# Side-chain substitutions in a minibinder against a Rhodobacter exonuclease domain-containing protein

The target, an exonuclease domain-containing protein from Rhodobacter: MTPVFLDIEASSLTGWPIEIGLSRLGPIGIETWSCLIHPRPGWSEADWDPRSAEIHGIARERLHTAPAADLVAEAVEARLGPHVLSDCPEFDGKWLALLLRRPVQLWHFDDAVRETFGAKALPRALTLLDALPHPHRAGPDAEAMAQVWLELVQGR

The starting design, an 88-residue minibinder: GLAERFPDADPEDIAALEAALEEFVDFMFDNPELIPYPVAADSEDEEIRRFAQRYNELVAKIDEASAKMEPTIKLLMREVYEKRRERQ

Predicted structure:
């Protein structure tokens, strides 16, 4: 399995995606890509929640100069694989579908760890994940899952 | 748990949030075709439309229940998800 790890920051729980991060295990190390997203015309500013902004730290004004959603969607489509993993597919799936204008099947990170490394690996995986920085930004947060997966592959 | 993460929150608000999260997670587990397609609310397939409408209703309940908190939704979902999975 060659998973791609996904994290999305959104304007609110009920809102739209503002930042996407994708990470994977490349031939010479972990490769992480991330991008801010200029909102689509139908994505209302009324769905901007200051509580979410305090978590991710992204000023709404930065989205004005971010790449257009269609360009970001194209870049994301080129980076997906058959196994896209998320620690919260119930929400990341919604936000990804809004960006791509189509659904993408996601696998829950915890289930993928259980299936690939066995159920006894999950507590260790979660301990490793908790020990890594979580700045609530899509790139670093996606990369943290990739780093944990790499450590499990290496048997560490 | 939720009370530990939000020690200053009203216990009734914590209970409402737990109930909303559990209902949402149960809904997602009961629907094996899984990840919502929010733009599918106008689908020609009635089952897909009903799924999308219910998904949106449940997420709105979570949003309302968490209004007085600083939610880290992904951490909250992990706890409820694991609890639900253990019942299988």
């Amino acid at each position: 399995m060659t998973p791609v790890f996904l994290d999305i920051e959104a304007s609110s729980l009920t809102g739209w995606p503002i930042e996407i991060g994708l990470s994977r295990l490349g031939p010479i190390g972990i490769e992480t890509w991330s991008c801010l997203i200029h909102p689509r015309p139908g994505w209302s500013e009324a769905d901007w929640d200051p509580r979410s902004a305090e978590i991710h730290g992204i000023a709404r004004e930065r989205l004005h100069t971010a790449p257009a959603a269609d360009l970001v969607a194209e870049a994301v489509e080129a980076r997906l694989g058959p196994h896209v993993l998320s620690d919260c597919p119930e929400f990341d799936g919604k936000w990804l579908a809004l960006l791509l204008r189509r659904p993408v099947q996601l696998w829950h990170f915890d289930d993928a760890v259980r299936e690939t490394f066995g159920a006894k690996a999950l507590p260790r995986a979660l301990t490793l994940l908790d020990a890594l920085p979580h700045p609530h930004r899509a790139g670093p947060d996606a990369e943290a899952m990739a780093q944990v997966w790499l450590e499990l592959v290496q048997g560490r | 748990g939720l009370a530990e993460r939000f020690p200053d929150a009203d216990p009734e608000d914590i209970a409402a949030l737990e109930a909303a999260l559990e209902e949402f997670v149960d809904f997602m587990f009961d629907n094996p075709e899984l990840i919502p397609y929010p733009v599918a609310a106008d689908s020609e397939d009635e089952e897909i439309r009903r799924f999308a409408q219910r998904y949106n209703e449940l997420v709105a309940k979570i949003d309302e229940a968490s209004a007085k908190m600083e939610p880290t939704i992904k951490l909250l979902m992990r706890e409820v998800y694991e609890k639900r999975r253990e019942r299988q």

The site on the target combined hydrophobic residues, including Leu13 and Phe91, with charged ones, including Arg51, Glu90, Asp92, Lys94, Asp110 and Asp111. The binder faced it with three helices and a loop. All structures and outcomes described here were model predictions, and none came from an experiment.

Each mutant made one binder substitution in the best design so far and was compared with that design.

## 1. Aspartate in place of Arg78

With aspartate in place of Arg78, predicted binding weakened sharply. The arginine, on helix 3, had formed a salt bridge with target Asp110. The mutant could not be placed reliably on the target, plausibly because attraction between opposite charges had become repulsion. Arg78 stayed.

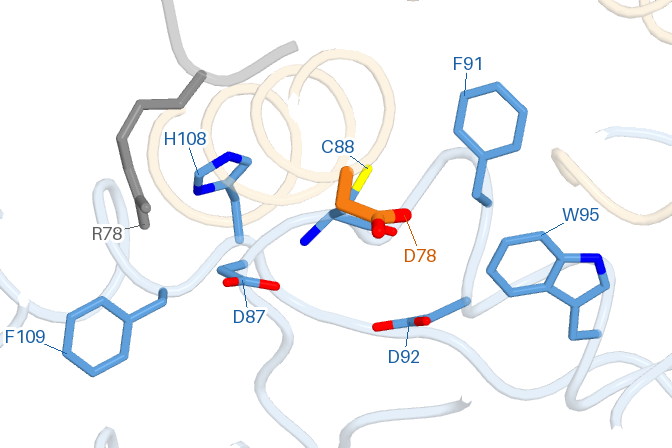
Aspartate (orange) in place of binder Arg78 (gray), laid onto the earlier pose, with target residues including Asp87, His108 and Phe109 in blue. The close-ups each come from a single predicted structure, whose polar contacts are dashed; the text counts only contacts that most of the models share.

## 2. Asparagine in place of Tyr55

Were asparagine adopted in place of Tyr55, the target was expected to be held far more weakly. From helix 2, the tyrosine had hydrogen-bonded to the backbone of target Glu90 and rested against target Lys94. Asparagine was probably too short to do both, and no dependable binding arrangement emerged. Tyr55 was kept.

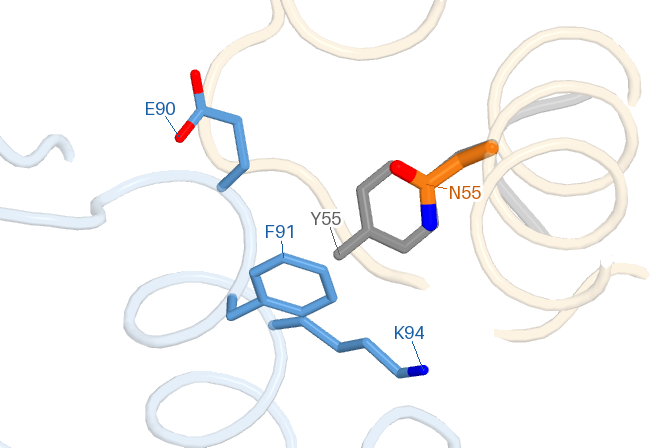
Asparagine in place of binder Tyr55, with target Glu90, Phe91 and Lys94.

## 3. Asparagine in place of Met77

The mutant with asparagine in place of Met77 was predicted to be much less able to bind. This helix 3 methionine had nestled against target Cys88, Glu90 and Phe91. The mutant's placement was uncertain, suggesting that a short polar group suited this patch poorly. Met77 remained.

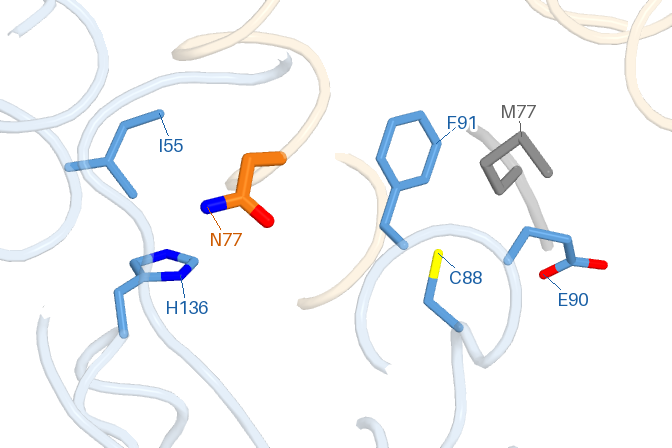
Asparagine in place of binder Met77, overlaid on the earlier pose, with target Cys88, Glu90 and Phe91.

## 4. Histidine in place of Arg85

With histidine in place of Arg85, modelled binding fell steeply. On helix 3, the arginine had made a salt bridge with target Asp111 and lain against target Arg114 despite their like charges. Histidine, shorter and usually neutral, may have lacked the reach or charge needed, though its contacts could not be established. It was set aside.

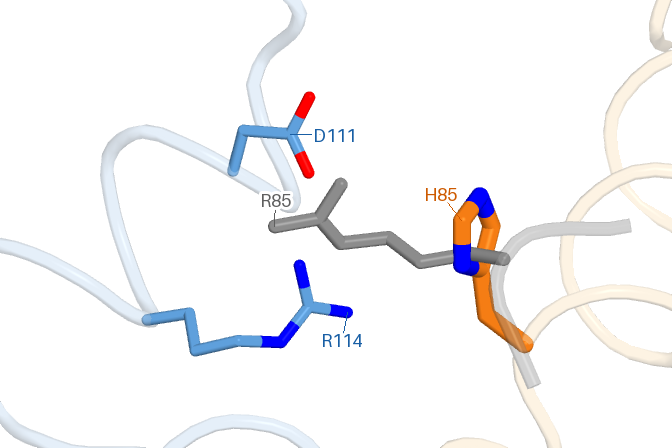
Histidine in place of binder Arg85, with target Asp111 and Arg114.

## 5. Leucine in place of Ala67

Were leucine adopted in place of Ala67, the target was expected to be held about equally tightly. A backbone hydrogen bond from this helix 2 position to target Arg51 gave way to a glancing contact. Elsewhere, binder Pro36 met target Val104 and binder Lys74 met target Trp95, perhaps offsetting the loss. The leucine was not carried forward.

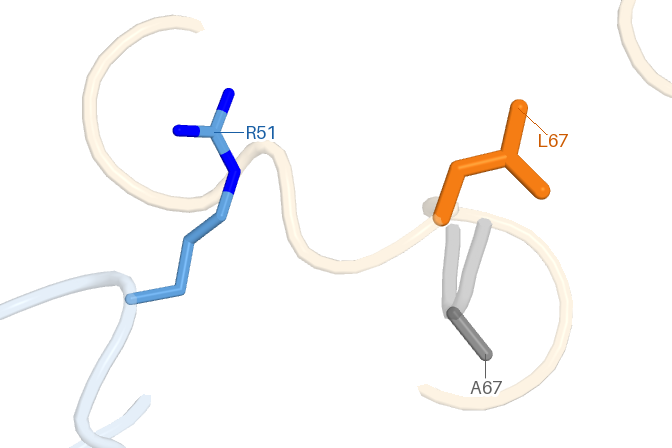
Leucine in place of binder Ala67, with target Arg51.

## 6. Methionine in place of Pro38

Methionine in place of Pro38 was predicted to leave the binder better able to bind. The loop proline had touched target Lys94, whereas methionine reached target Gly93 as well. Binder Val39, Val59 and Lys74 also gained contacts with target Lys94, Thr14 and Trp95, respectively. A longer side chain and freer backbone may have helped the loop settle. This became the best design so far.

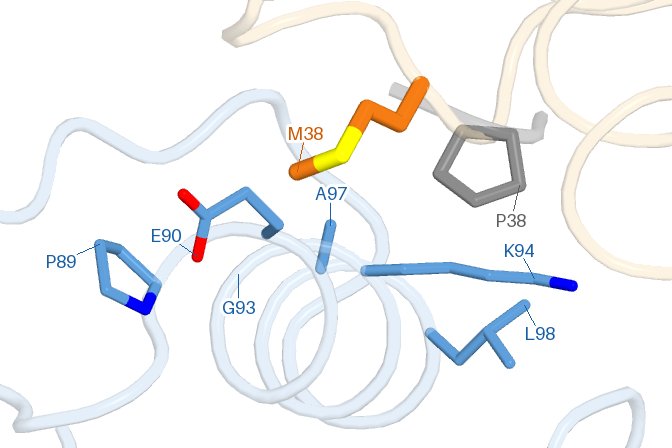
Methionine in place of binder Pro38, with target Glu90, Gly93 and Lys94.

## 7. Tryptophan in place of Lys74

With tryptophan in place of Lys74, computed binding weakened greatly. This helix 3 lysine had formed salt bridges with target Asp7 and Asp92, hydrogen-bonded to the backbone of target Ile8, and touched target Cys88 and Trp95. No trustworthy complex resulted, presumably because a bulky neutral ring could not satisfy that acidic site. Lys74 was retained.

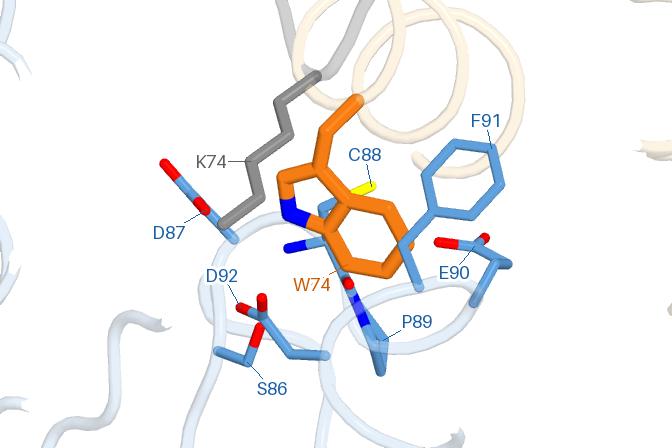
Tryptophan in place of binder Lys74, laid onto the earlier pose, with target Asp87, Cys88 and Asp92.

## 8. Alanine in place of Val39

Were alanine adopted in place of Val39, the target was expected to be held more tightly. This loop position kept its contacts with target Ala97 and Leu98 but lost target Lys94. Meanwhile, binder Pro36 gained a backbone-to-backbone hydrogen bond with target Val104, and binder Met38 reached target Glu90. Trimming one side chain may have let its neighbors fit more closely. The mutant, carrying Met38 and Ala39, became the best design so far.

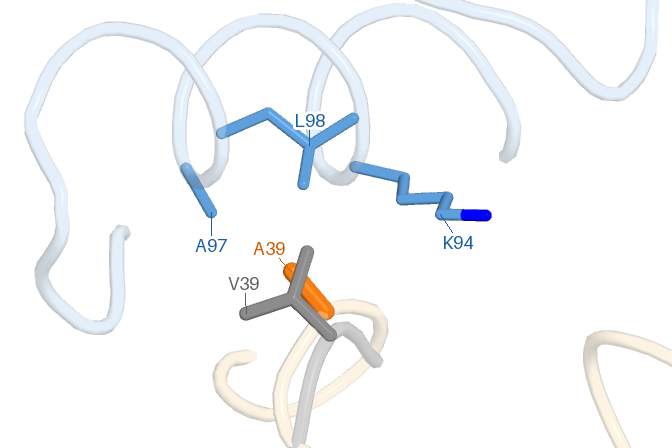
Alanine in place of binder Val39, with target Lys94, Ala97 and Leu98.

## 9. Phenylalanine in place of Ser66

The mutant with phenylalanine in place of Ser66 was predicted to be far less able to bind. The serine, on helix 2, had made a backbone hydrogen bond to target Arg51. A large ring may have crowded this spot, but the modelled complex was too uncertain to show it. Ser66 stayed.

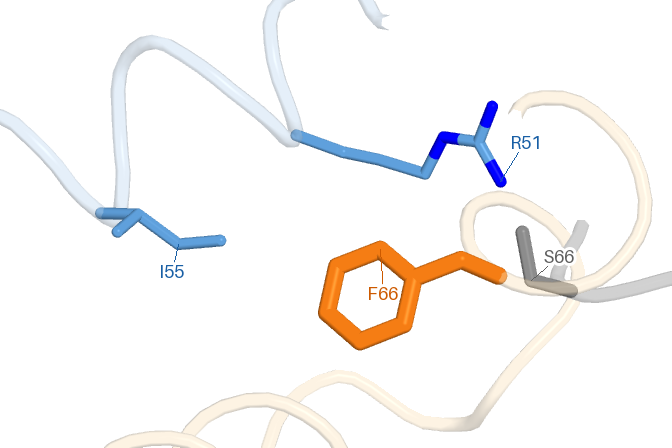
Phenylalanine in place of binder Ser66, overlaid on the earlier pose, with target Arg51 and Ile55.

## 10. Glutamate in place of Met77

With glutamate in place of Met77, predicted binding dropped sharply. Where methionine had covered target Cys88, Glu90 and Phe91, the mutant found no reliable fit. Repulsion from target Glu90 may have contributed, but neutral asparagine had also fared badly, pointing to lost hydrophobic packing as the shared cause. Met77 was kept.

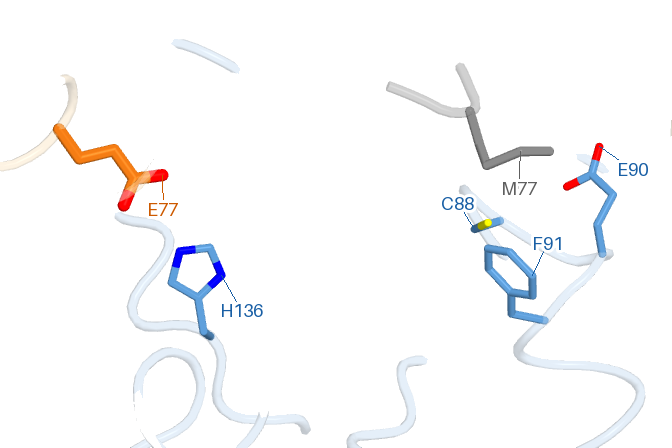
Glutamate in place of binder Met77, laid onto the earlier pose, with target Cys88, Glu90 and Phe91.

## 11. Glutamate in place of Ser66

Were glutamate adopted in place of Ser66, the target was expected to be held much more weakly. Serine's backbone partner, target Arg51, offered an opposite charge, yet the mutant could not be positioned with confidence. Because glutamate and phenylalanine are both larger than serine, limited room was a plausible explanation for both results. Serine remained.

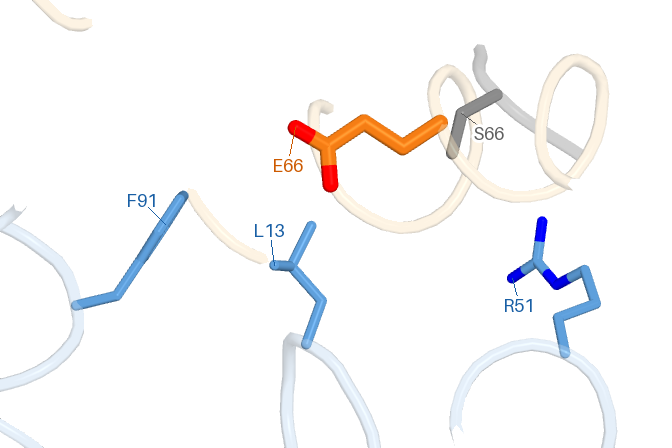
Glutamate in place of binder Ser66, overlaid on the earlier pose, with target Leu13, Arg51 and Phe91.

## 12. Arginine in place of Phe24

Arginine in place of Phe24 was predicted to leave the binder far less able to bind. The helix 1 ring had lain against target Glu90 and Phe91, and without it the binder's placement was unclear. Nonpolar packing seemed to matter more here than a possible charge pair with target Glu90. Phe24 was retained.

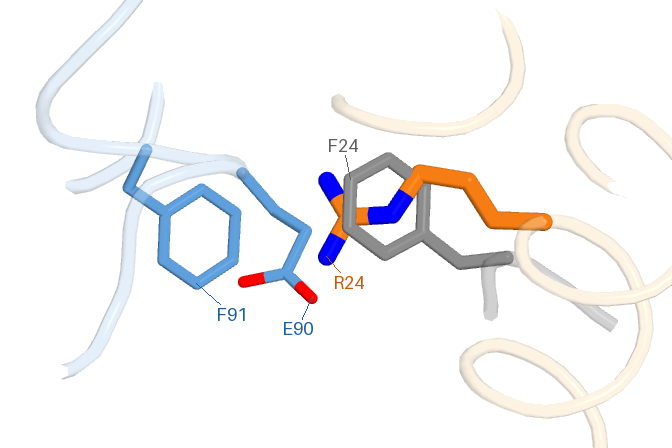
Arginine in place of binder Phe24, laid onto the earlier pose, with target Glu90 and Phe91.

## 13. Aspartate in place of Met38

With aspartate in place of Met38, modelled binding weakened greatly. Methionine had spanned target Glu90, Gly93 and Lys94, while aspartate touched only target Leu98. Binder Pro36 lost its hydrogen bond with target Val104, and binder Ala39 left target Ala97 and Leu98. New contacts from binder Ile35 and Tyr37 did not compensate. The short, charged side chain had apparently unseated the loop, and Met38 stayed.

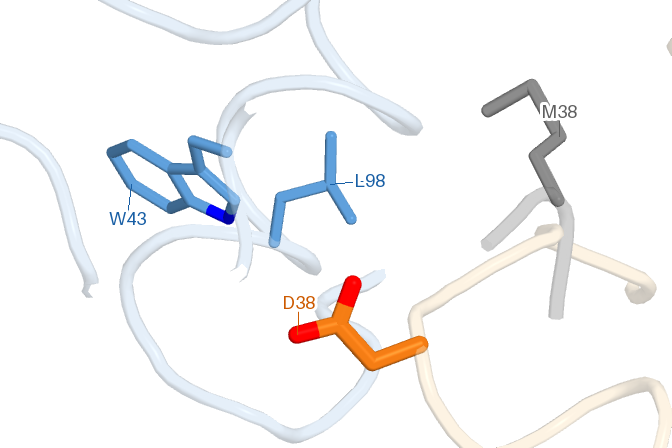
Aspartate in place of binder Met38, with the earlier binder laid onto the new pose beside target Trp43 and Leu98.

## 14. Tyrosine in place of Ile73

Were tyrosine adopted in place of Ile73, a much weaker hold on the target was expected. This helix 3 isoleucine had fitted against target Leu13 and Phe91. The mutant gave no convincing arrangement, perhaps because a larger ring with a polar tip did not suit that hydrophobic space. Ile73 was kept.

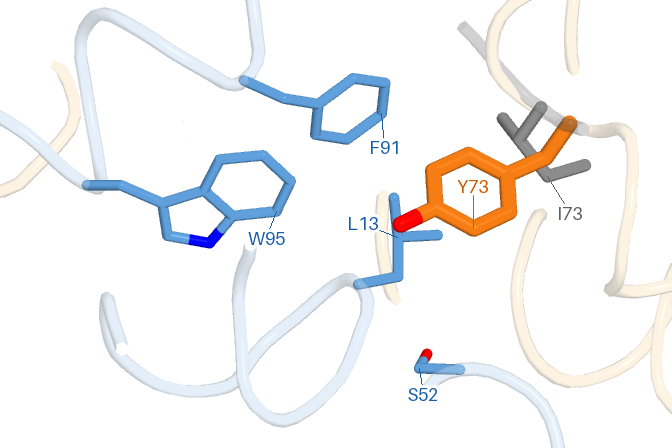
Tyrosine in place of binder Ile73, with target Leu13, Phe91 and Trp95.

## 15. Tryptophan in place of Asp63

The mutant with tryptophan in place of Asp63 was predicted to be about as able to bind. On helix 2, aspartate had formed a salt bridge with target Arg51 while sitting near the like charge of target Asp49. Tryptophan spread over target Ser12, Leu13, Thr14, Asp49 and Arg51, hydrogen-bonding to that aspartate, and binder Glu70 met target Ile55. The added contacts may only have repaid the lost salt bridge. Asp63 remained.

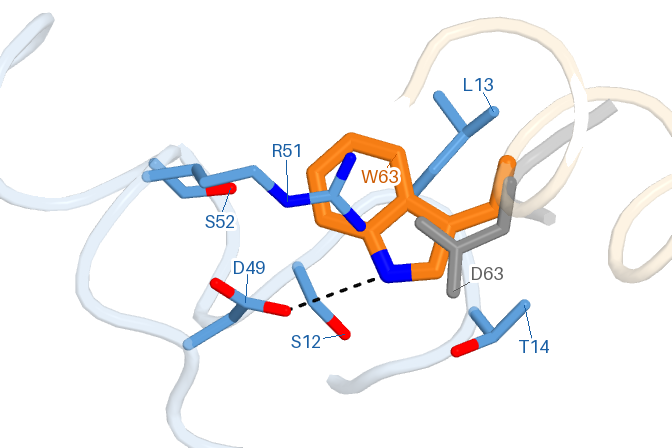
Tryptophan in place of binder Asp63, with target Leu13, Thr14, Asp49 and Arg51.

## 16. Aspartate in place of Thr72

With aspartate in place of Thr72, predicted binding improved. Both side chains at this loop position merely grazed target His136. Binder Ala39 regained target Lys94 and binder Glu70 met target Arg51, while binder Met77 lost target Glu90. These contacts did not clearly explain the gain. The substitution was carried forward.

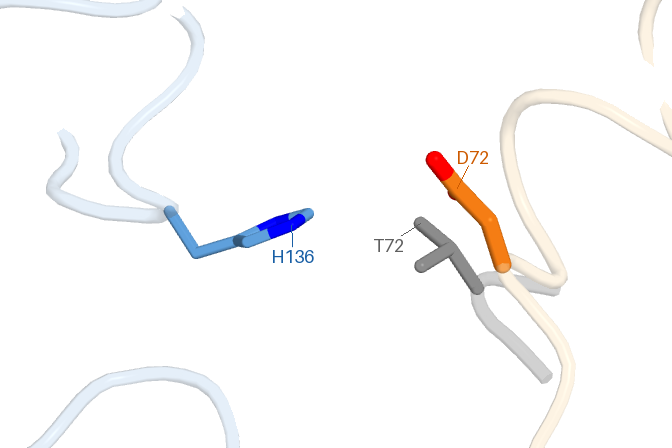
Aspartate in place of binder Thr72, with target His136.

## The final design and what the target wanted

The best design overall: GLAERFPDADPEDIAALEAALEEFVDFMFDNPELIPYMAAADSEDEEIRRFAQRYNELVAKIDEASAKMEPDIKLLMREVYEKRRERQ

It carried methionine in place of Pro38, alanine in place of Val39 and aspartate in place of Thr72. It was predicted to bind far better than the start, with a confidently modelled interface.

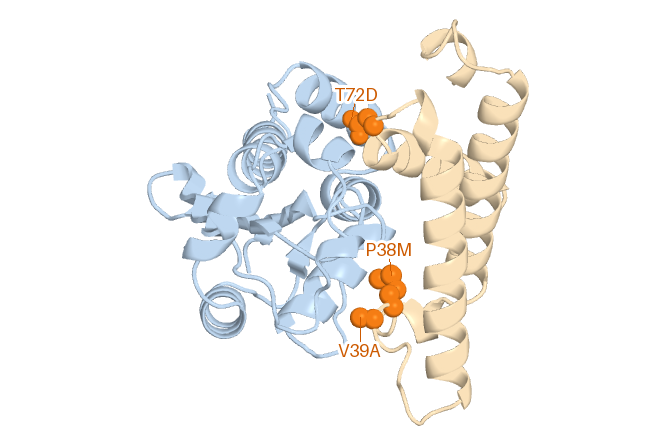
The final complex, with the target pale blue, the binder pale orange and the side chains that differ from the start as orange spheres.

The predictions favored hydrophobic binder residues Phe24, Ile73 and Met77 around target Phe91, with binder Tyr55 reaching the backbone of target Glu90. They also favored long, positive side chains on helix 3: Lys74 for target Asp7 and Asp92, Arg78 for target Asp110, and Arg85, although its salt bridge was absent from the final model. In the binder's loops, they preferred flexible, nonpolar methionine at 38, small alanine at 39 and, for unclear reasons, aspartate at 72.

Binder positions 63 and 67 accepted larger residues without benefit. The predictions argued against enlarging Ser66, putting tyrosine at 73, shortening Tyr55, removing those positive charges from helix 3, or bringing charge to positions 24, 38 and 77, the last of which also rejected a neutral polar side chain.